# Nanobody substitutions against an Hpt domain-containing protein from Nitratireductor

Target sequence: MSETIERRLFDLIQLERQTLGDKMLEREVLQLFLQQISDIQTGIAAADDRVRREMAHALAGSARALGAHALADAAARIETGRQEAADLEALIEAARQTRHLVEMRAASS

Starting nanobody (both chains are numbered sequentially): QVQLVETGGGLVQPGGSLRLSCTASGFSISKYPMTWYRQAPGKQRELVAVISGSGGNTNYTDSVRGRFTISRDNTKNMVYLQMNSLKPEDTAVYYCNVIMFDSWGQGTQVTVSS

None of these binders has been made or tested; all structures and binding effects are predictions.

## Design 1

How would you characterise the impact of D102N on the bound state?

Result: Its predicted stability is about the same.

In the binder's CDR3, Asp102 rests against target Gly61 and forms a salt bridge with Arg64. Neutral Asn loses the bridge and only grazes Gly61, suggesting that the charge pair contributes little. The parent sequence stays.

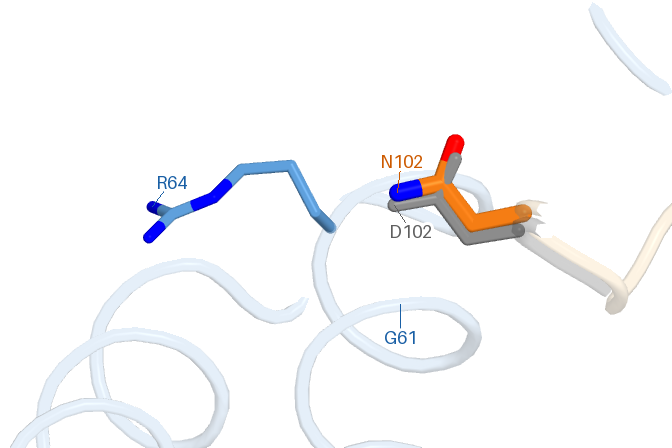
D102N beside target Gly61 and Arg64, with the old side chain gray, the new one orange and target residues blue. The close-ups each come from a single predicted structure, whose polar contacts are dashed; the discussion ignores those that don't recur across predictions.

## Design 2

True or false: I99M makes the nanobody a weaker binder.

Result: False; predicted binding barely shifts.

Ile99 in CDR3 contacts target Gln18, Thr19 and Val29. Met trades Val29 for Leu25, while binder Asn59 loses target Leu20. Another hydrophobic side chain seems acceptable here, but Ile stays.

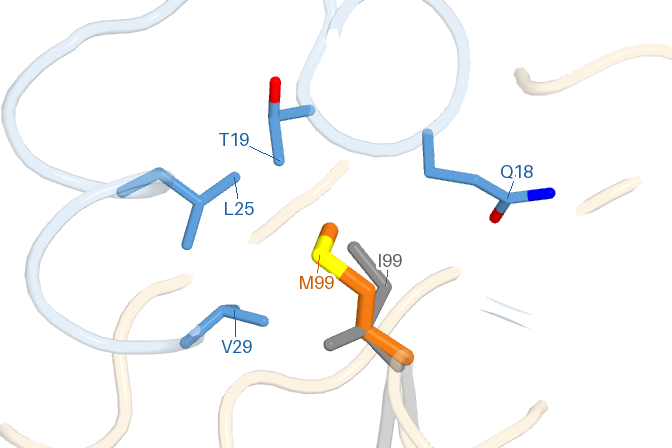
I99M with target Gln18, Thr19, Leu25 and Val29.

## Design 3

Does P33A make this a better binder?

Result: No, a worse one is predicted.

Pro33 in CDR1 nestles against target Leu25, Glu28 and Leu32. The smaller Ala only brushes Glu28 and Val29, probably leaving this helical surface poorly covered. Pro stays.

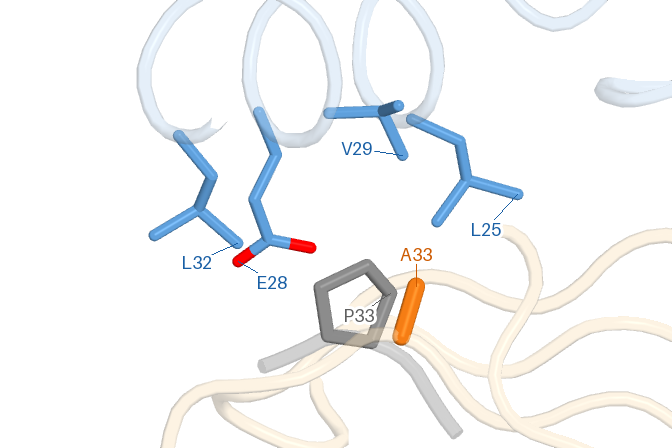
P33A with target Leu25, Glu28, Val29 and Leu32.

## Design 4

Statement: S52G would impair recognition of the target. True?

Result: Not true; modelled recognition stays steady.

Ser52 in CDR2 hardly reaches target Glu28, and Gly is similarly marginal near Leu25 and Glu28. Binder Met100 loses its backbone-to-backbone hydrogen bond with target Ser62, and binder Asp102 leaves Gly61, at no evident cost. Ser is retained.

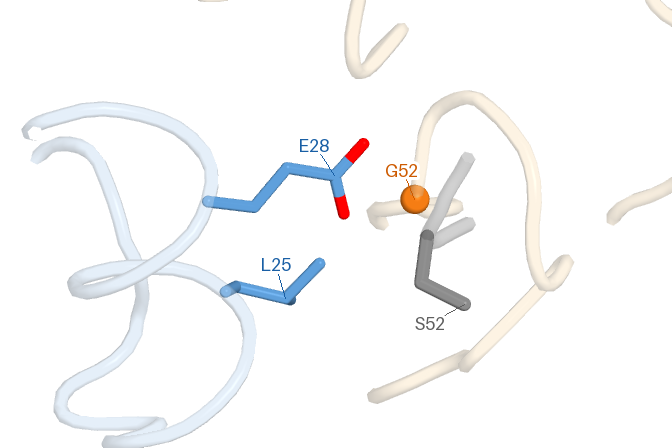
S52G with target Leu25 and Glu28.

## Design 5

Is D102T worth synthesizing if the goal is tighter binding?

Result: Probably not; predicted binding looks unchanged.

Thr keeps the CDR3 contact with target Gly61 but gives up the Arg64 salt bridge, which again appears dispensable. The parent sequence stands.

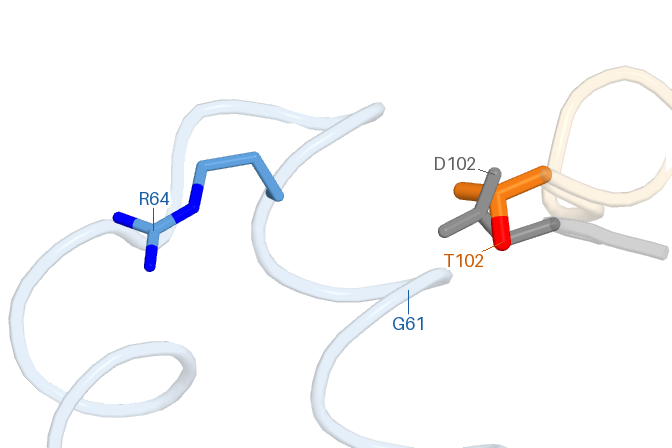
D102T with target Gly61 and Arg64.

## Design 6

Would G53Y with N59M bind better or worse than the parent sequence?

Result: Worse, by prediction.

In CDR2, Tyr53 keeps glycine's backbone hydrogen bond to target Glu28 and adds packing there. Met59 contacts target Leu20, Asp22 and Leu25 but lacks asparagine's hydrogen bond to Asp22. Binder Ser54 gains a hydrogen bond to Glu28, while binder Pro33 loses that residue. The lost Asp22 bond may matter, but neither substitution is isolated. Both are dropped.

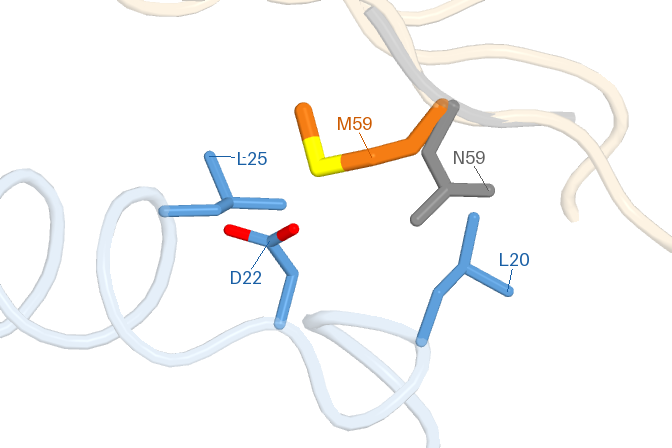
N59M with target Leu20, Asp22 and Leu25.

## Design 7

How does I99Q affect the bound state?

Result: The modelled bound state is destabilised.

Gln in CDR3 hydrogen-bonds to the target's Gln18 backbone and reaches Leu25, but loses isoleucine's contacts with Thr19 and Val29. The binder shifts, its Val50 and Asn59 leaving target Leu20 and its Asp102 leaving Gly61. A polar amide seems to suit this site less than Ile or Met. Ile stays.

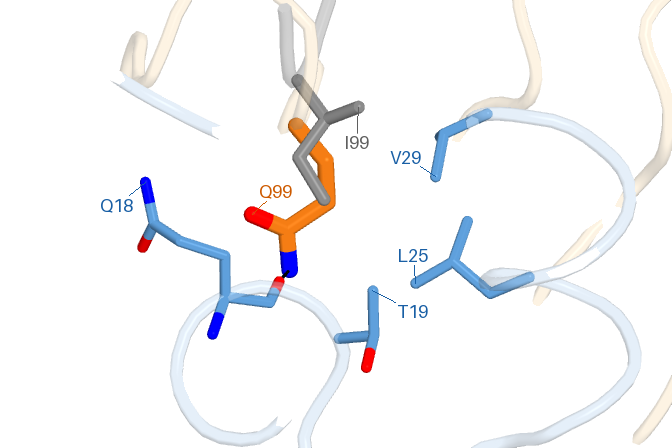
I99Q with target Gln18, Thr19, Leu25 and Val29.

## Design 8

True or false: P33N with N57S weakens binding.

Result: True; predicted binding is far weaker.

The parent's CDR1 Pro33 lies against target Leu25, Glu28 and Leu32, whereas its CDR2 Asn57 only skims Met24. The variant cannot be placed reliably, so its contacts are unknown. Design 3 makes losing Pro the likelier cause, without proving it. Neither substitution is kept.

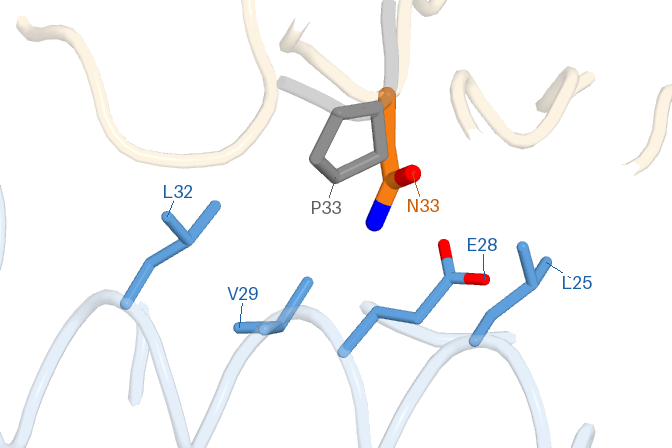
P33N with target Leu25, Glu28, Val29 and Leu32.

## Design 9

Do V50I and M100Q together make a better binder?

Result: Yes, they are predicted to.

In CDR2, Ile50 retains valine's contacts with target Leu20 and Leu25. In CDR3, Met100 contacts target Leu32, Phe33, Ser62 and Leu66, hydrogen-bonding to Ser62 through its backbone. Gln100 keeps only Leu32, but hydrogen-bonds to the Val29 backbone and, through its own backbone, to Gln36. Binder Ile99 now reaches target Leu66. This rearrangement may help, though the substitutions cannot be credited separately. Both enter the parent sequence.

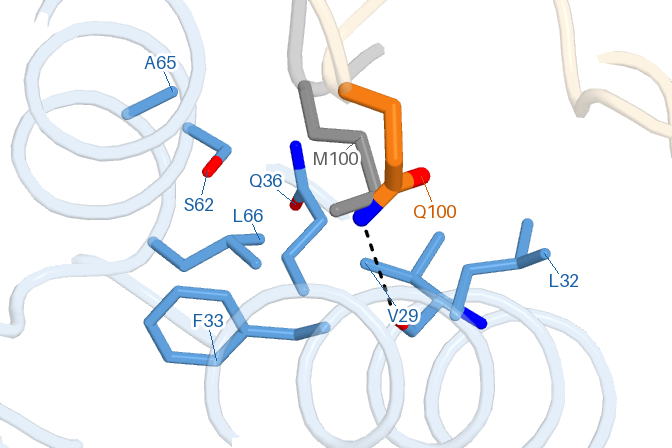
M100Q with target Val29, Leu32, Phe33, Gln36, Ser62, Ala65 and Leu66.

## Design 10

Statement: S52R with S54L would impair recognition. True?

Result: True; modelled recognition is greatly impaired.

Both CDR2 serines have only glancing contact with the target. Arg52 meets target Met24 and Leu25 and forms a salt bridge with Glu28, while Leu54 adds packing and a backbone hydrogen bond to Glu28. These gains do not explain the decline; crowding is one possibility. The serines stay.

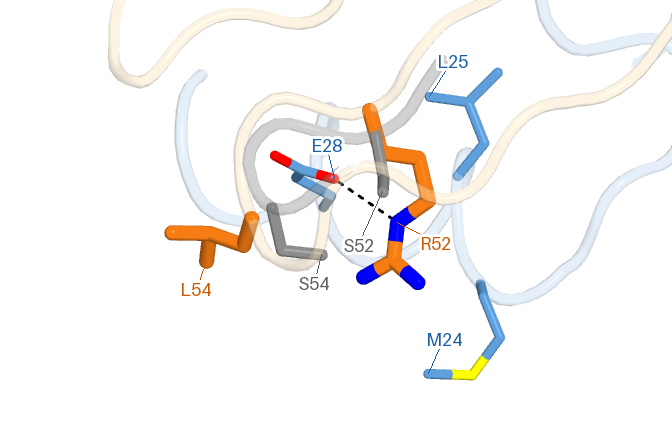
S52R and S54L with target Met24, Leu25 and Glu28.

## Design 11

Is N57F worth making for tighter binding?

Result: No, it is predicted to bind far worse.

Phe in CDR2 presses against target Met24 and Leu25, which Asn only skims, while binder Ile99 loses target Val29. The contacts hardly explain so large a drop, though a nonpolar ring may be ill suited beside target Asp22. Asn stays.

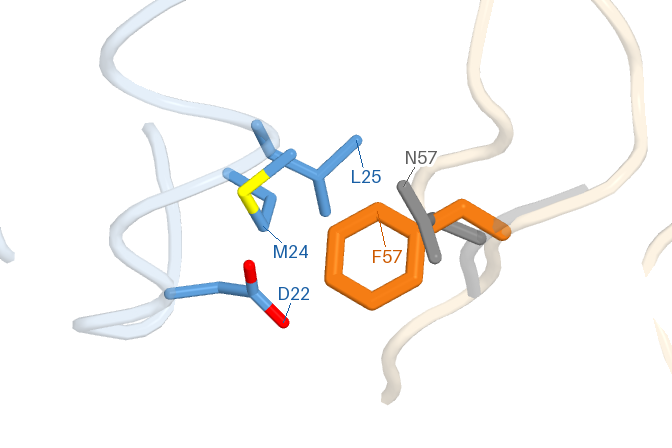
N57F with target Asp22, Met24 and Leu25.

## Design 12

Would P33H bind better or worse than the parent sequence?

Result: Far worse, in the prediction.

CDR1 Pro33 now sits against target Glu28, Val29 and Leu32. With His, no reliable binding arrangement emerges. Since smaller Ala also falls short, proline's compact, rigid ring may be what fits here. Pro stays.

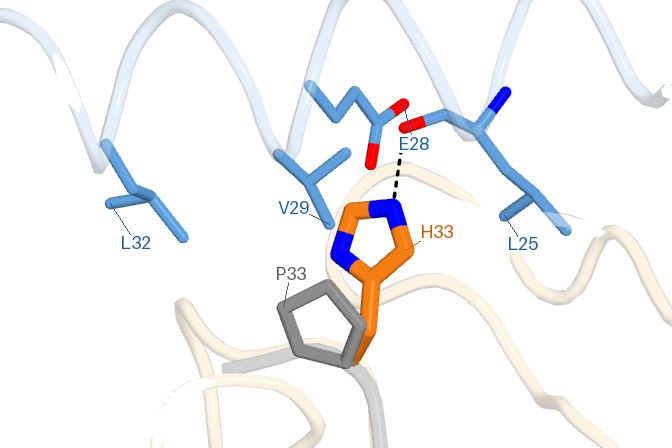
P33H with target Leu25, Glu28, Val29 and Leu32.

## Design 13

What do I50M and N57H do to the bound state?

Result: They are predicted to stabilise it.

In CDR2, Met50 keeps target Leu25 but releases Leu20. Unlike the marginal Asn, His57 lies against target Asp22, Met24 and Leu25 and hydrogen-bonds to Asp22. Binder Asn59 loses target Leu20, and binder Ile99 loses Val29. A ring that can hydrogen-bond may succeed where Phe does not, although Met50 could also contribute. Both join the parent sequence.

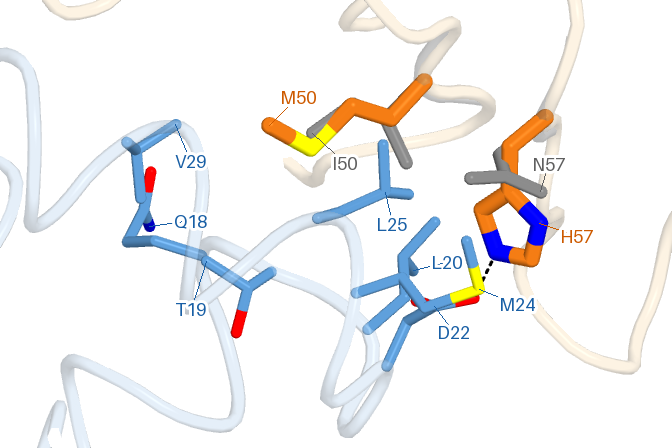
I50M and N57H with target Gln18, Thr19, Leu20, Asp22, Met24, Leu25 and Val29.

## Design 14

True or false: M50L with S52T makes a weaker binder.

Result: True, it is expected to be weaker.

In CDR2, Leu50 adds target Leu20 and Asp22 to methionine's Leu25 contact, and Thr52 meets Leu25 more fully than Ser. Binder Pro33 and Ser54 also gain contacts, but binder His57 loses Leu25 and framework Leu47 loses target Gln18. The branched side chains may compete with His57 for room. Neither is kept.

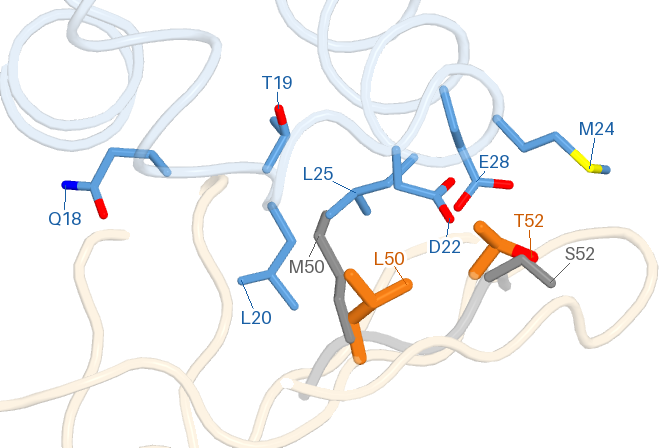
M50L and S52T with target Gln18, Thr19, Leu20, Asp22, Met24, Leu25 and Glu28.

## Design 15

Does D102P improve the binder?

Result: Yes, the prediction improves.

Pro keeps the contact with target Gly61 without the Arg64 salt bridge, and binder Gln100 gains packing against target Gln36. Asn and Thr also remove the charge, with no gain in an earlier parent, so proline's stiffening of CDR3 is a plausible explanation. D102P joins the parent sequence.

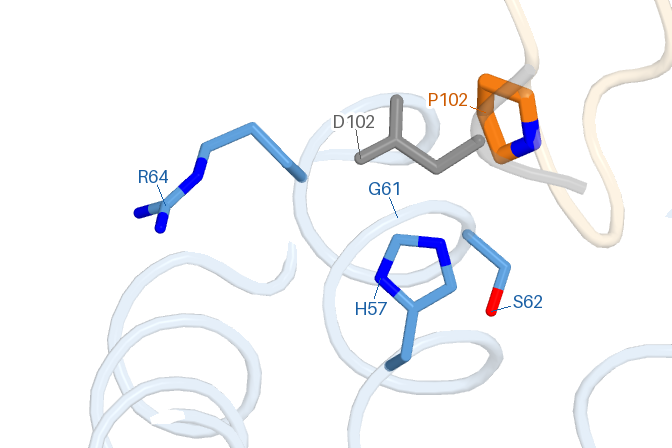
D102P with target His57, Gly61, Ser62 and Arg64.

## Design 16

Statement: I99V would impair recognition. True?

Result: Not true; predicted recognition holds steady.

Val keeps isoleucine's CDR3 contact with target Leu66 and adds Gln18. The site seems to tolerate hydrophobic side chains of different sizes. Ile is retained.

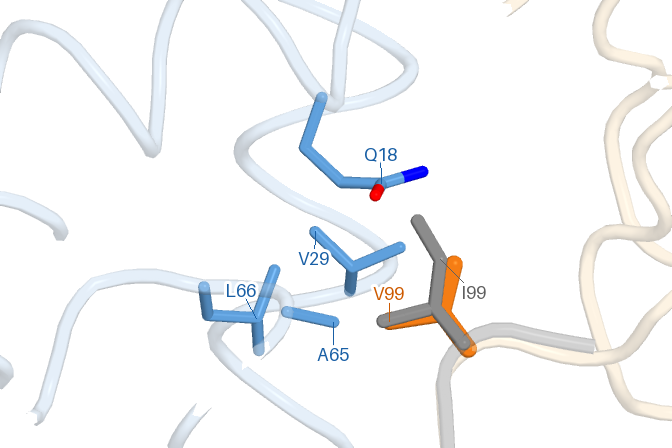
I99V with target Gln18, Val29, Ala65 and Leu66.

## Design 17

Is I51T with N59M worth synthesizing for tighter binding?

Result: No, it is predicted to bind worse.

In CDR2, position 51 scarcely reaches target Leu25 as either Ile or Thr. Met59 adds target Leu20 and still contacts Asp22, but loses asparagine's hydrogen bond to it. That echoes Design 6, although N59M is never tried alone. Both substitutions are dropped.

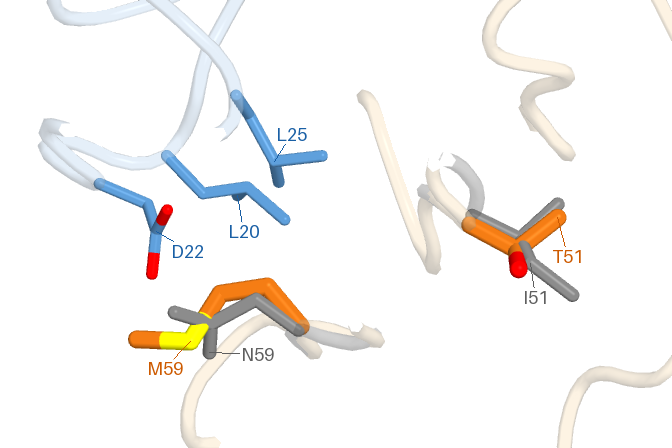
N59M and I51T with target Leu20, Asp22 and Leu25.

## What this target wants from a binder

Design 15 is the best overall, carrying V50M, N57H, M100Q and D102P. It is predicted to bind far better than the starting nanobody, with a confidently modelled interface.

Final sequence: QVQLVETGGGLVQPGGSLRLSCTASGFSISKYPMTWYRQAPGKQRELVAMISGSGGHTNYTDSVRGRFTISRDNTKNMVYLQMNSLKPEDTAVYYCNVIQFPSWGQGTQVTVSS

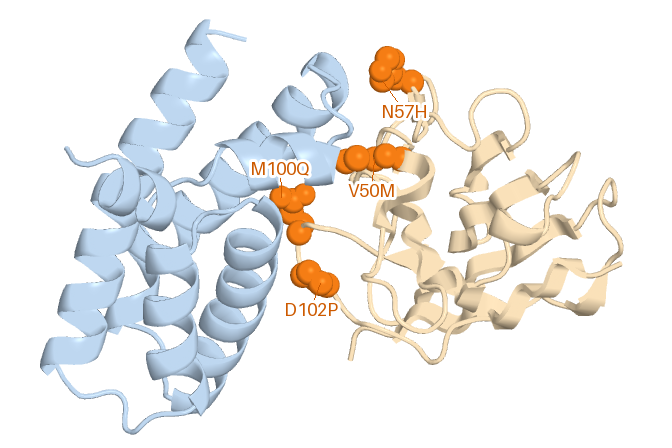
The final complex, with the target pale blue, the binder pale orange and side chains that differ from the start as orange spheres.

The predictions favor Pro at binder position 33, which joins Tyr32 in covering the target helix around Leu32. In CDR2, they favor hydrogen-bonding His57 and Asn59 at the target's Asp22 loop, hydrophobic Met50 against Leu25, and small residues at 52 to 54, where the Gly53 backbone binds Glu28. Framework Tyr37 and Leu47, never varied, engage target Gln18, with Leu47 also covering Leu20.

In CDR3, the favored arrangement is a hydrophobic residue at 99 against target Leu66, polar Gln100 bonding to Val29 and Gln36, and rigid Pro102 against Gly61, with the unvaried Phe101 on Ala58. Met50, His57 and Gln100 are supported only by paired substitutions.

The predictions argue against replacing Pro33, or using Phe at 57 or Gln at 99. Less certainly, they disfavor Met at 59 and added bulk at 52 to 54. A salt bridge to target Arg64 appears unnecessary, and extra contacts alone do not ensure better predicted binding.